# Nanobody mutants against Halobellus photosystem reaction center subunit H

The starting design was a 121-residue nanobody that sat against strands and loops of photosystem reaction center subunit H from Halobellus, using its three CDRs and part of its framework. Nothing was tested at the bench, so all structures and binding outcomes here are model predictions.

Target sequence: MGSILAAALTDYEVMTTEGTQLGTVENITMNPKTGDLHALRLGSHDGGSGGYHEIDDGQLIVPADRIEAKEDYLLVRPPK

Starting design: QVQLVESGGALVQPGGSLRLSCAASGFSLGNYYVRWYRQAPGKEREWVAGIIIHSGYTSYEDSVEGRFTISRDDARNTVYLQMNSLKPEDTAVYYCAAQKLRRRISRNVYWGQGTQVTVSS

Computed backbone of the complex, before any changes:
């Protein structure tokens, strides 16, 4: 699978490798020069931040380099 | 009915090896994310390793990577944790947990009762 539509990531549920459910993808950010995925913005907070920073509107920001697996959900590592 | 059972915990000397088993009964692990955790006395439980059964994807906590290997045996409906180069710091009760990850992340997590691993001279 070489590519997916960025809009297809919305509504994906996100969990850490350790089992903390982080919420659902509401939006993404991308590098405008390269088109590389930069970060996920998660809403639908399910209890824990998993160590990720919460911004003022309640969203968590998960850098794309933390994504470990993509199935019908996203599995991410906790932050460094 | 639905059950996870860990086994294989033992007392071993430092530098030794041990294989833990997590056998599921009453359900198939095929659509599950199976994880091992450990908890030493007086410490919080920590994640050790995980495997997504259907894809074979594995991941490890940094301190065990290179020493521990998580694997599966689909015919036996069992996940293993091979632990090599054991250190006293690996002493803990080891638990497996299974969480269904088909279509949506299940809020329900099945847990085993744990198996004791002790690494001591």
């Amino acid at each position: 699978m070489g590519s997916i539509l960025a809009a297809a990531l919305t509504d994906y549920e996100v969990m850490t490798t350790e089992g903390t459910q982080l919420g659902t993808v509401e939006n993404i950010t991308m590098n405008p020069k390269t088109g590389d995925l930069h970060a996920l913005r998660l809403g639908s907070h399910d209890g824990g931040s998993g160590g990720y920073h919460e911004i003022d509107d309640g969203q968590l920001i998960v850098p794309a380099d933390r994504i470990e697996a993509k199935e019908d959900y996203l599995l991410v590592r906790p932050p460094k | 009915q639905v059950q996870l059972v860990e086994s294989g915990g033992a007392l071993v000397q430092p530098g030794g090896s041990l294989r833990l088993s997590c056998a599921a009964s009453g359900f198939s692990l095929g659509n599950y994310y199976v994880r091992w955790y450990r908890q030493a006395p007086g410490k919080e439980r920590e994640w050790v390793a995980g495997i997504i059964i259907h894809s074979g994807y594995t991941s490890y906590e940094d301190s065990v990577e290179g020493r521990f290997t998580i694997s599966r045996d689909d015919a036996r409906n069992t996940v293993y944790l091979q632990m090599n180069s054991l250190k006293p710091e690996d002493t803990a009760v080891y638990y497996c947990a299974a969480q269904k990850l088909r279509r949506r992340i299940s809020r329900n997590v099945y847990w085993g009762q744990g198996t004791q691993v002790t690494v001591s001279s």

Residues are numbered sequentially along each chain, with no antibody scheme. In the binder's CDR1, Tyr33 lay against target Met15, Thr17 and Leu75, while framework Tyr37 and Trp47 hydrogen-bonded to the target backbone at Glu18 and Thr17, respectively. In CDR2, Ile52 met target Leu75, and Tyr57 met target Glu68 and Ala69. Framework Tyr60 and Asp62 engaged target Arg77. CDR3 covered target Glu13, Met15, Gln21 and Tyr73 and reached Asp46.

Each mutant was compared with its parent, the best design at that point. Only improvements were carried forward.

## S106R

S106R, in CDR3, gave a poorer predicted binder. Ser106 had hydrogen-bonded through its backbone to target Gln21. Arginine has the same backbone groups, so its bulk or charge may have been responsible, but the mutant could not be placed reliably enough to tell.

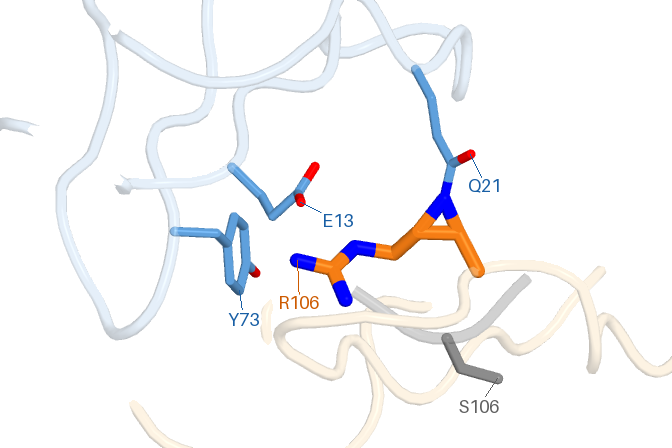
S106R with target Glu13, Gln21 and Tyr73, showing the old side chain in gray, the new one in orange and target residues in blue. Only one of the repeated predictions is pictured each time, with dashes for its possible hydrogen bonds; some don't hold up in repeat predictions, and the text doesn't count them.

## Q99G

The CDR3 mutant Q99G was a far poorer predicted binder. Gln99 had rested against target Met15, and with glycine no dependable complex emerged. Removing the side chain may have left a gap or loosened the loop.

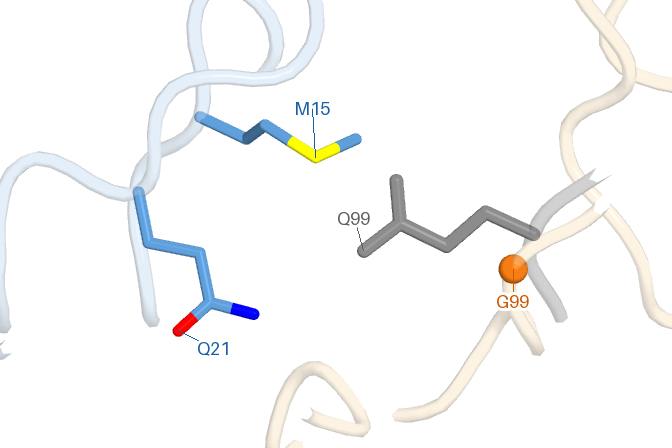
Q99G beside target Met15 and Gln21.

## L101I

With L101I in CDR3, predicted binding was about unchanged. Leu101 had touched target Met15 and Tyr73, whereas isoleucine kept only Tyr73. Binder Gln99 also lost its packing against Met15, while binder Arg35 gained contact with target Glu18, perhaps in compensation.

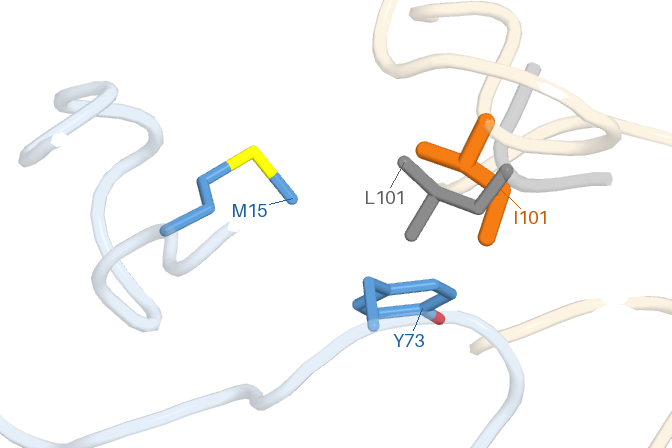
L101I beside target Met15 and Tyr73.

## R107S

R107S, also in CDR3, made neither a better nor a poorer predicted binder. Arg107 had formed a salt bridge with target Asp46, and serine merely grazed target Gln21. The charge pair apparently contributed little overall.

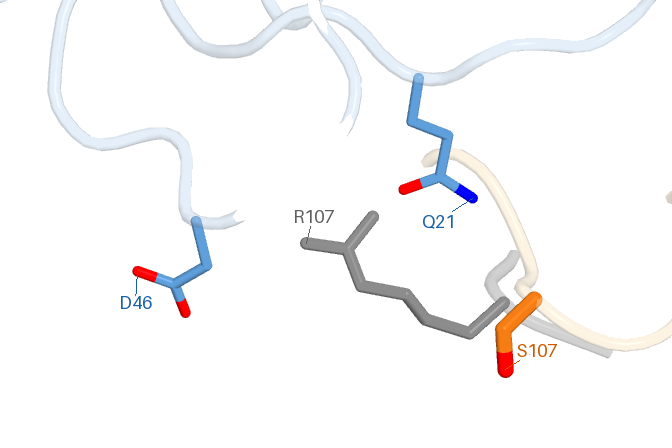
R107S with target Gln21 and Asp46.

## I105N

A poorer predicted binder came from I105N in CDR3. Ile105 had nestled among target Glu13, Met15, Gln21 and Tyr73, with its backbone hydrogen-bonded to Glu13. The mutant's placement was uncertain, but a polar amide was probably a weak substitute for that hydrophobic packing.

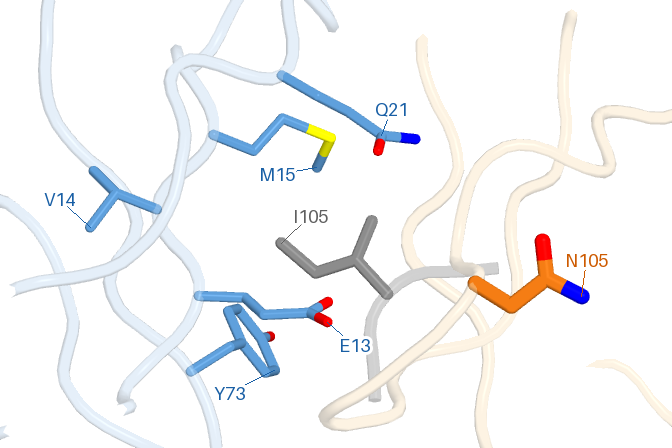
I105N overlaid on the parent's pose, with target Glu13, Val14, Met15, Gln21 and Tyr73.

## Q99I

Q99I produced a far poorer predicted binder. The parent's Gln99 touched target Met15, which a hydrophobic residue might seem to suit, yet the mutant had no well-defined binding mode. Branching close to the backbone may have fitted badly at the base of CDR3.

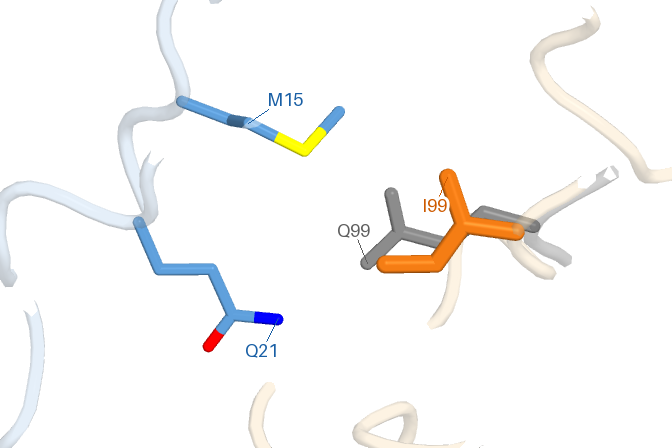
Q99I beside target Met15 and Gln21.

## S55K

In CDR2, S55K yielded a poorer predicted binder. Ser55 had only brushed target Glu71. Lysine could in principle pair with that acid, but the modelled complex was unreliable, and the contacts left the result unexplained.

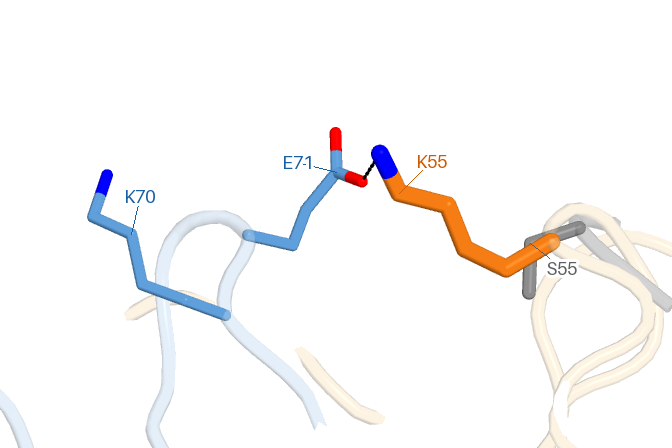
S55K near target Lys70 and Glu71.

## L101V

L101V was a better predicted binder and became the parent. Valine kept leucine's contact with target Tyr73 and gave up target Met15. Binder Gln99 also stopped packing against Met15, and binder Arg35 settled against target Gly19. Isoleucine had caused similar shifts without a benefit, so valine's smaller size may have helped CDR3 seat.

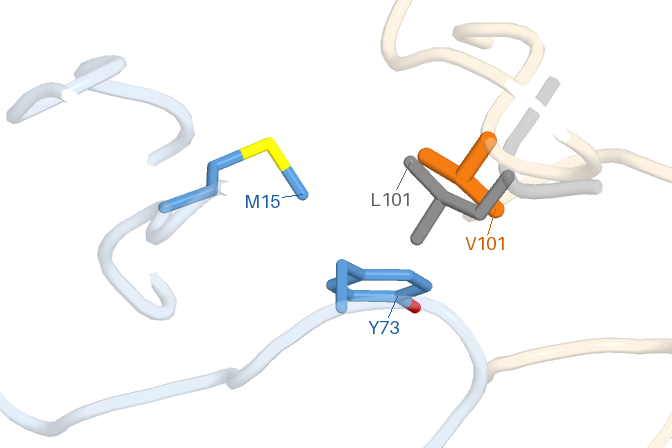
L101V beside target Met15 and Tyr73.

## V101Y

On the new parent, V101Y gave a poorer predicted binder. Tyrosine still met target Tyr73, but binder Arg35 lost target Gly19 and binder Tyr57 lost target Leu75. The large ring may have shifted the wider interface, consistent with a preference for a compact residue here.

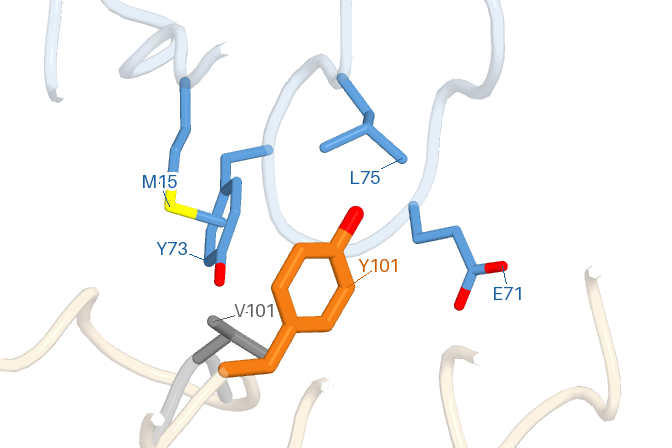
V101Y with target Met15, Glu71, Tyr73 and Leu75.

## I105N on the L101V parent

Repeated alongside Val101, I105N made a far poorer predicted binder. Ile105 had retained its contacts with target Glu13, Met15, Gln21 and Tyr73, and asparagine again left the docking unresolved. Both backgrounds thus pointed to a need for nonpolar bulk.

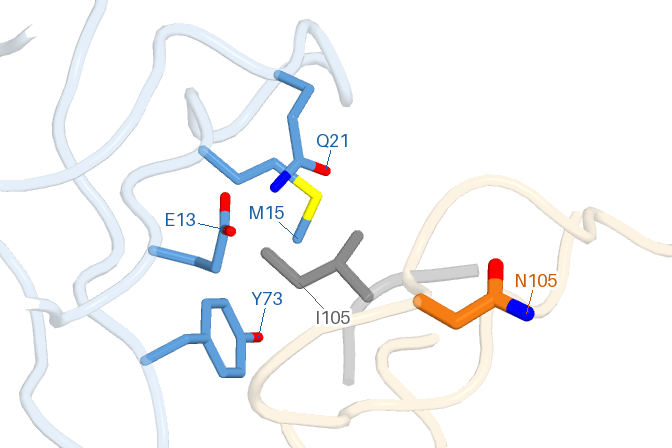
I105N among target Glu13, Met15, Gln21 and Tyr73.

## I105T

The I105T mutant was a poorer predicted binder. Threonine preserved the backbone bond to target Glu13 and added hydrogen bonds to target Glu13 and Gln21, but lost isoleucine's packing against Met15 and Gln21. Polar groups must shed water to bond at an interface, so the new bonds probably could not repay the lost packing.

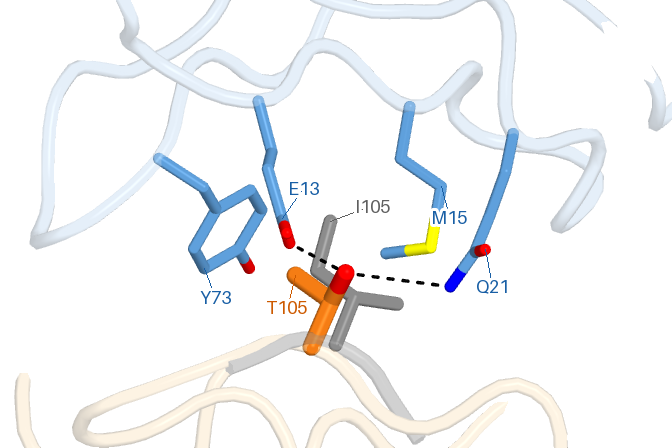
I105T among target Glu13, Met15, Gln21 and Tyr73.

## R107H

R107H left predicted binding level with the parent's. Histidine replaced the salt bridge to target Asp46 with hydrogen bonds to target Gln21 and Asp46, while binder Arg35 lost target Gly19. Together with the serine result, this suggested a tolerant position.

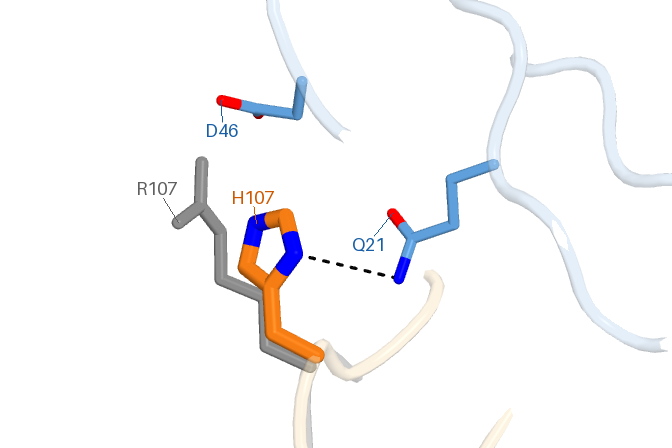
R107H with target Gln21 and Asp46.

## Q99S

Q99S resulted in a poorer predicted binder. In this parent Gln99 only skimmed target Met15, Gly19 and Gln21, and serine made no lasting contact. Binder Val101 gained target Met15 and binder Ile105 gained a backbone bond to Gln21, but binder Arg35 and Tyr57 lost target Gly19 and Leu75, respectively. Since glycine, isoleucine and serine all fell short, glutamine may have helped shape CDR3.

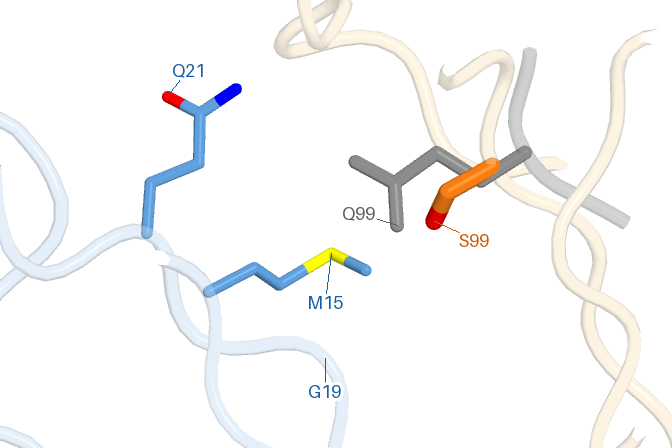
Q99S near target Met15, Gly19 and Gln21.

## Y57H

The CDR2 mutation Y57H gave a better predicted binder and joined L101V in the parent. Like tyrosine, histidine hydrogen-bonded to target Glu68 and lay against Glu68 and Ala69, although it lacked tyrosine's contacts with target Leu75 and the Glu68 backbone in this comparison. Binder Ser59 gained packing against Glu68, and binder Arg35 lost target Gly19. The smaller ring may have let CDR2 approach this acidic strand more closely.

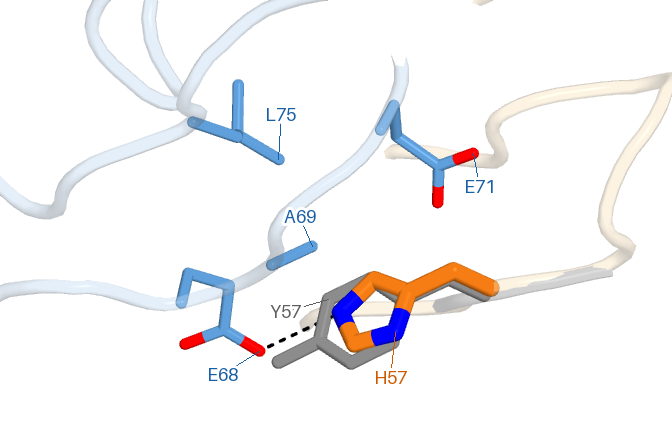
Y57H with target Glu68, Ala69, Glu71 and Leu75.

## N108K

N108K in CDR3 was about as good a predicted binder as its parent. Neither asparagine nor lysine touched the target consistently, so the added charge apparently had no partner.

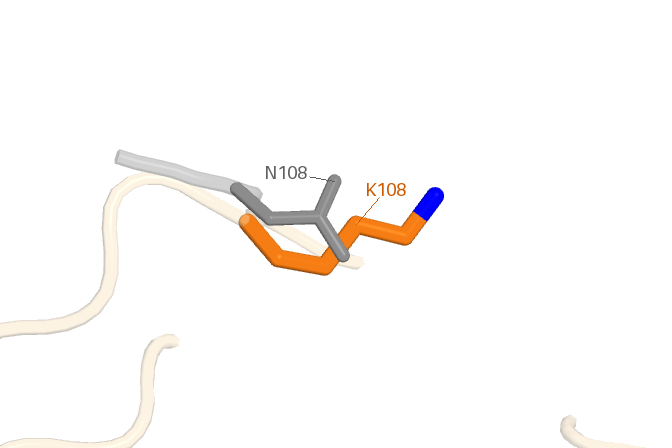
N108K, with no target residue near enough to draw.

## Y33F

Predicted binding held roughly steady with Y33F in CDR1. Phenylalanine kept the packing against target Met15, Thr17 and Leu75 but lost the hydrogen bond to the Thr17 backbone, while binder Arg35 regained target Gly19. The ring seemed to matter more than its hydroxyl.

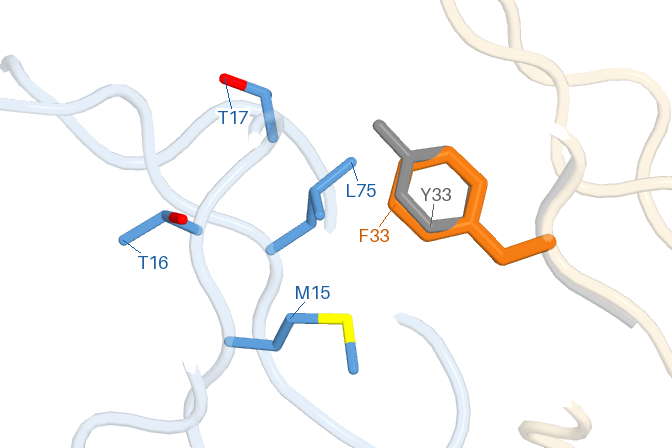
Y33F with target Met15, Thr16, Thr17 and Leu75.

## I105V

I105V made a poorer predicted binder. Valine retained the backbone bond to target Glu13 and the packing against Glu13, Gln21 and Tyr73, but no longer reached target Met15. Threonine had lost that contact too, suggesting that isoleucine's length mattered as well as its hydrophobicity.

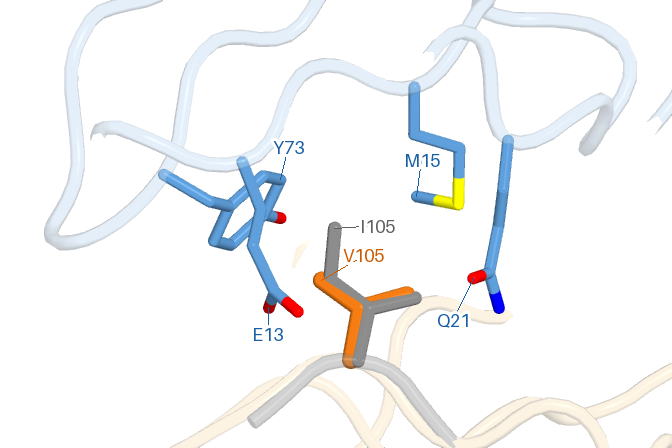
I105V among target Glu13, Met15, Gln21 and Tyr73.

## R102G

R102G in CDR3 was a far better predicted binder and was kept. In the parent, Arg102 had formed a salt bridge with target Asp72, whereas glycine made only glancing contact with target Asp72 and Tyr73. The contacts did not explain the gain. Glycine allows unusual backbone angles and may have relaxed the loop.

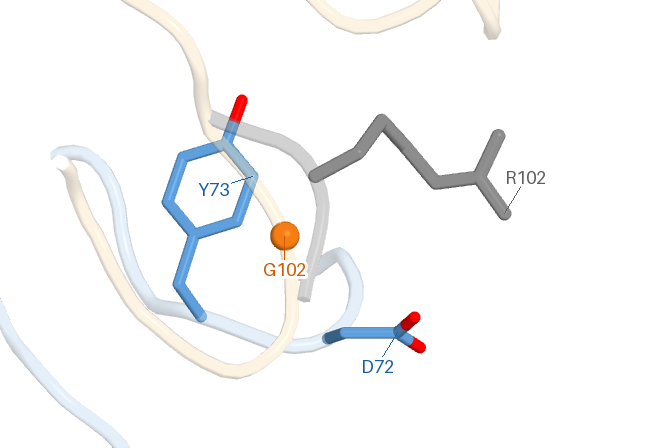
R102G beside target Asp72 and Tyr73.

## Y57H, L101V and R102G together

The best design overall carried Y57H, L101V and R102G. It was a far better predicted binder than the start, with a confidently modelled interface.

Final design: QVQLVESGGALVQPGGSLRLSCAASGFSLGNYYVRWYRQAPGKEREWVAGIIIHSGHTSYEDSVEGRFTISRDDARNTVYLQMNSLKPEDTAVYYCAAQKVGRRISRNVYWGQGTQVTVSS

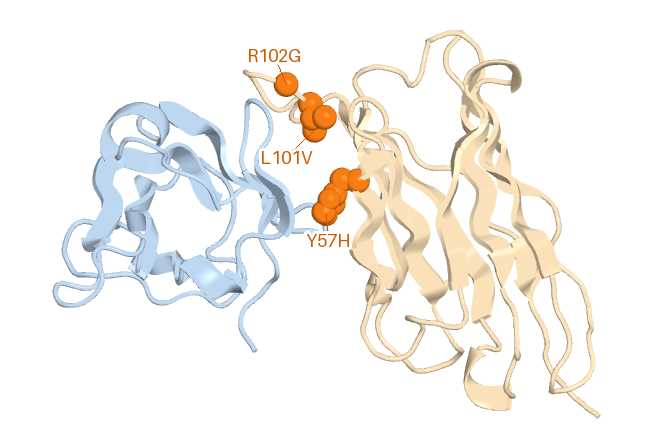
The whole final complex, with the target in pale blue, the binder in pale orange and the Y57H, L101V and R102G sites as orange spheres.

## What this target wants from a binder

The predictions favored closely fitted nonpolar side chains over target Met15, Tyr73 and Leu75. On the binder, that meant isoleucine at 105, long enough to reach Met15, and a compact valine at 101 against Tyr73. Either tyrosine or phenylalanine served at 33.

Around this patch, they favored binder His57 against target Glu68 and a small polar Ser55, which hydrogen-bonded to target Glu71 in the final design. Within CDR3 they preferred Gln99 and Gly102, possibly for loop shape. Binder Tyr37, Trp47, Ile52 and Tyr60 also lined the final interface, but were never varied.

The predictions disfavored shorter or polar residues at binder position 105, replacement of Gln99, and the bulkier Tyr101, Lys55 and Arg106. Although the site was acidic, they gave no reason to add positive charge: the Arg107 salt bridge was dispensable, and replacing Arg102 with glycine greatly improved predicted binding.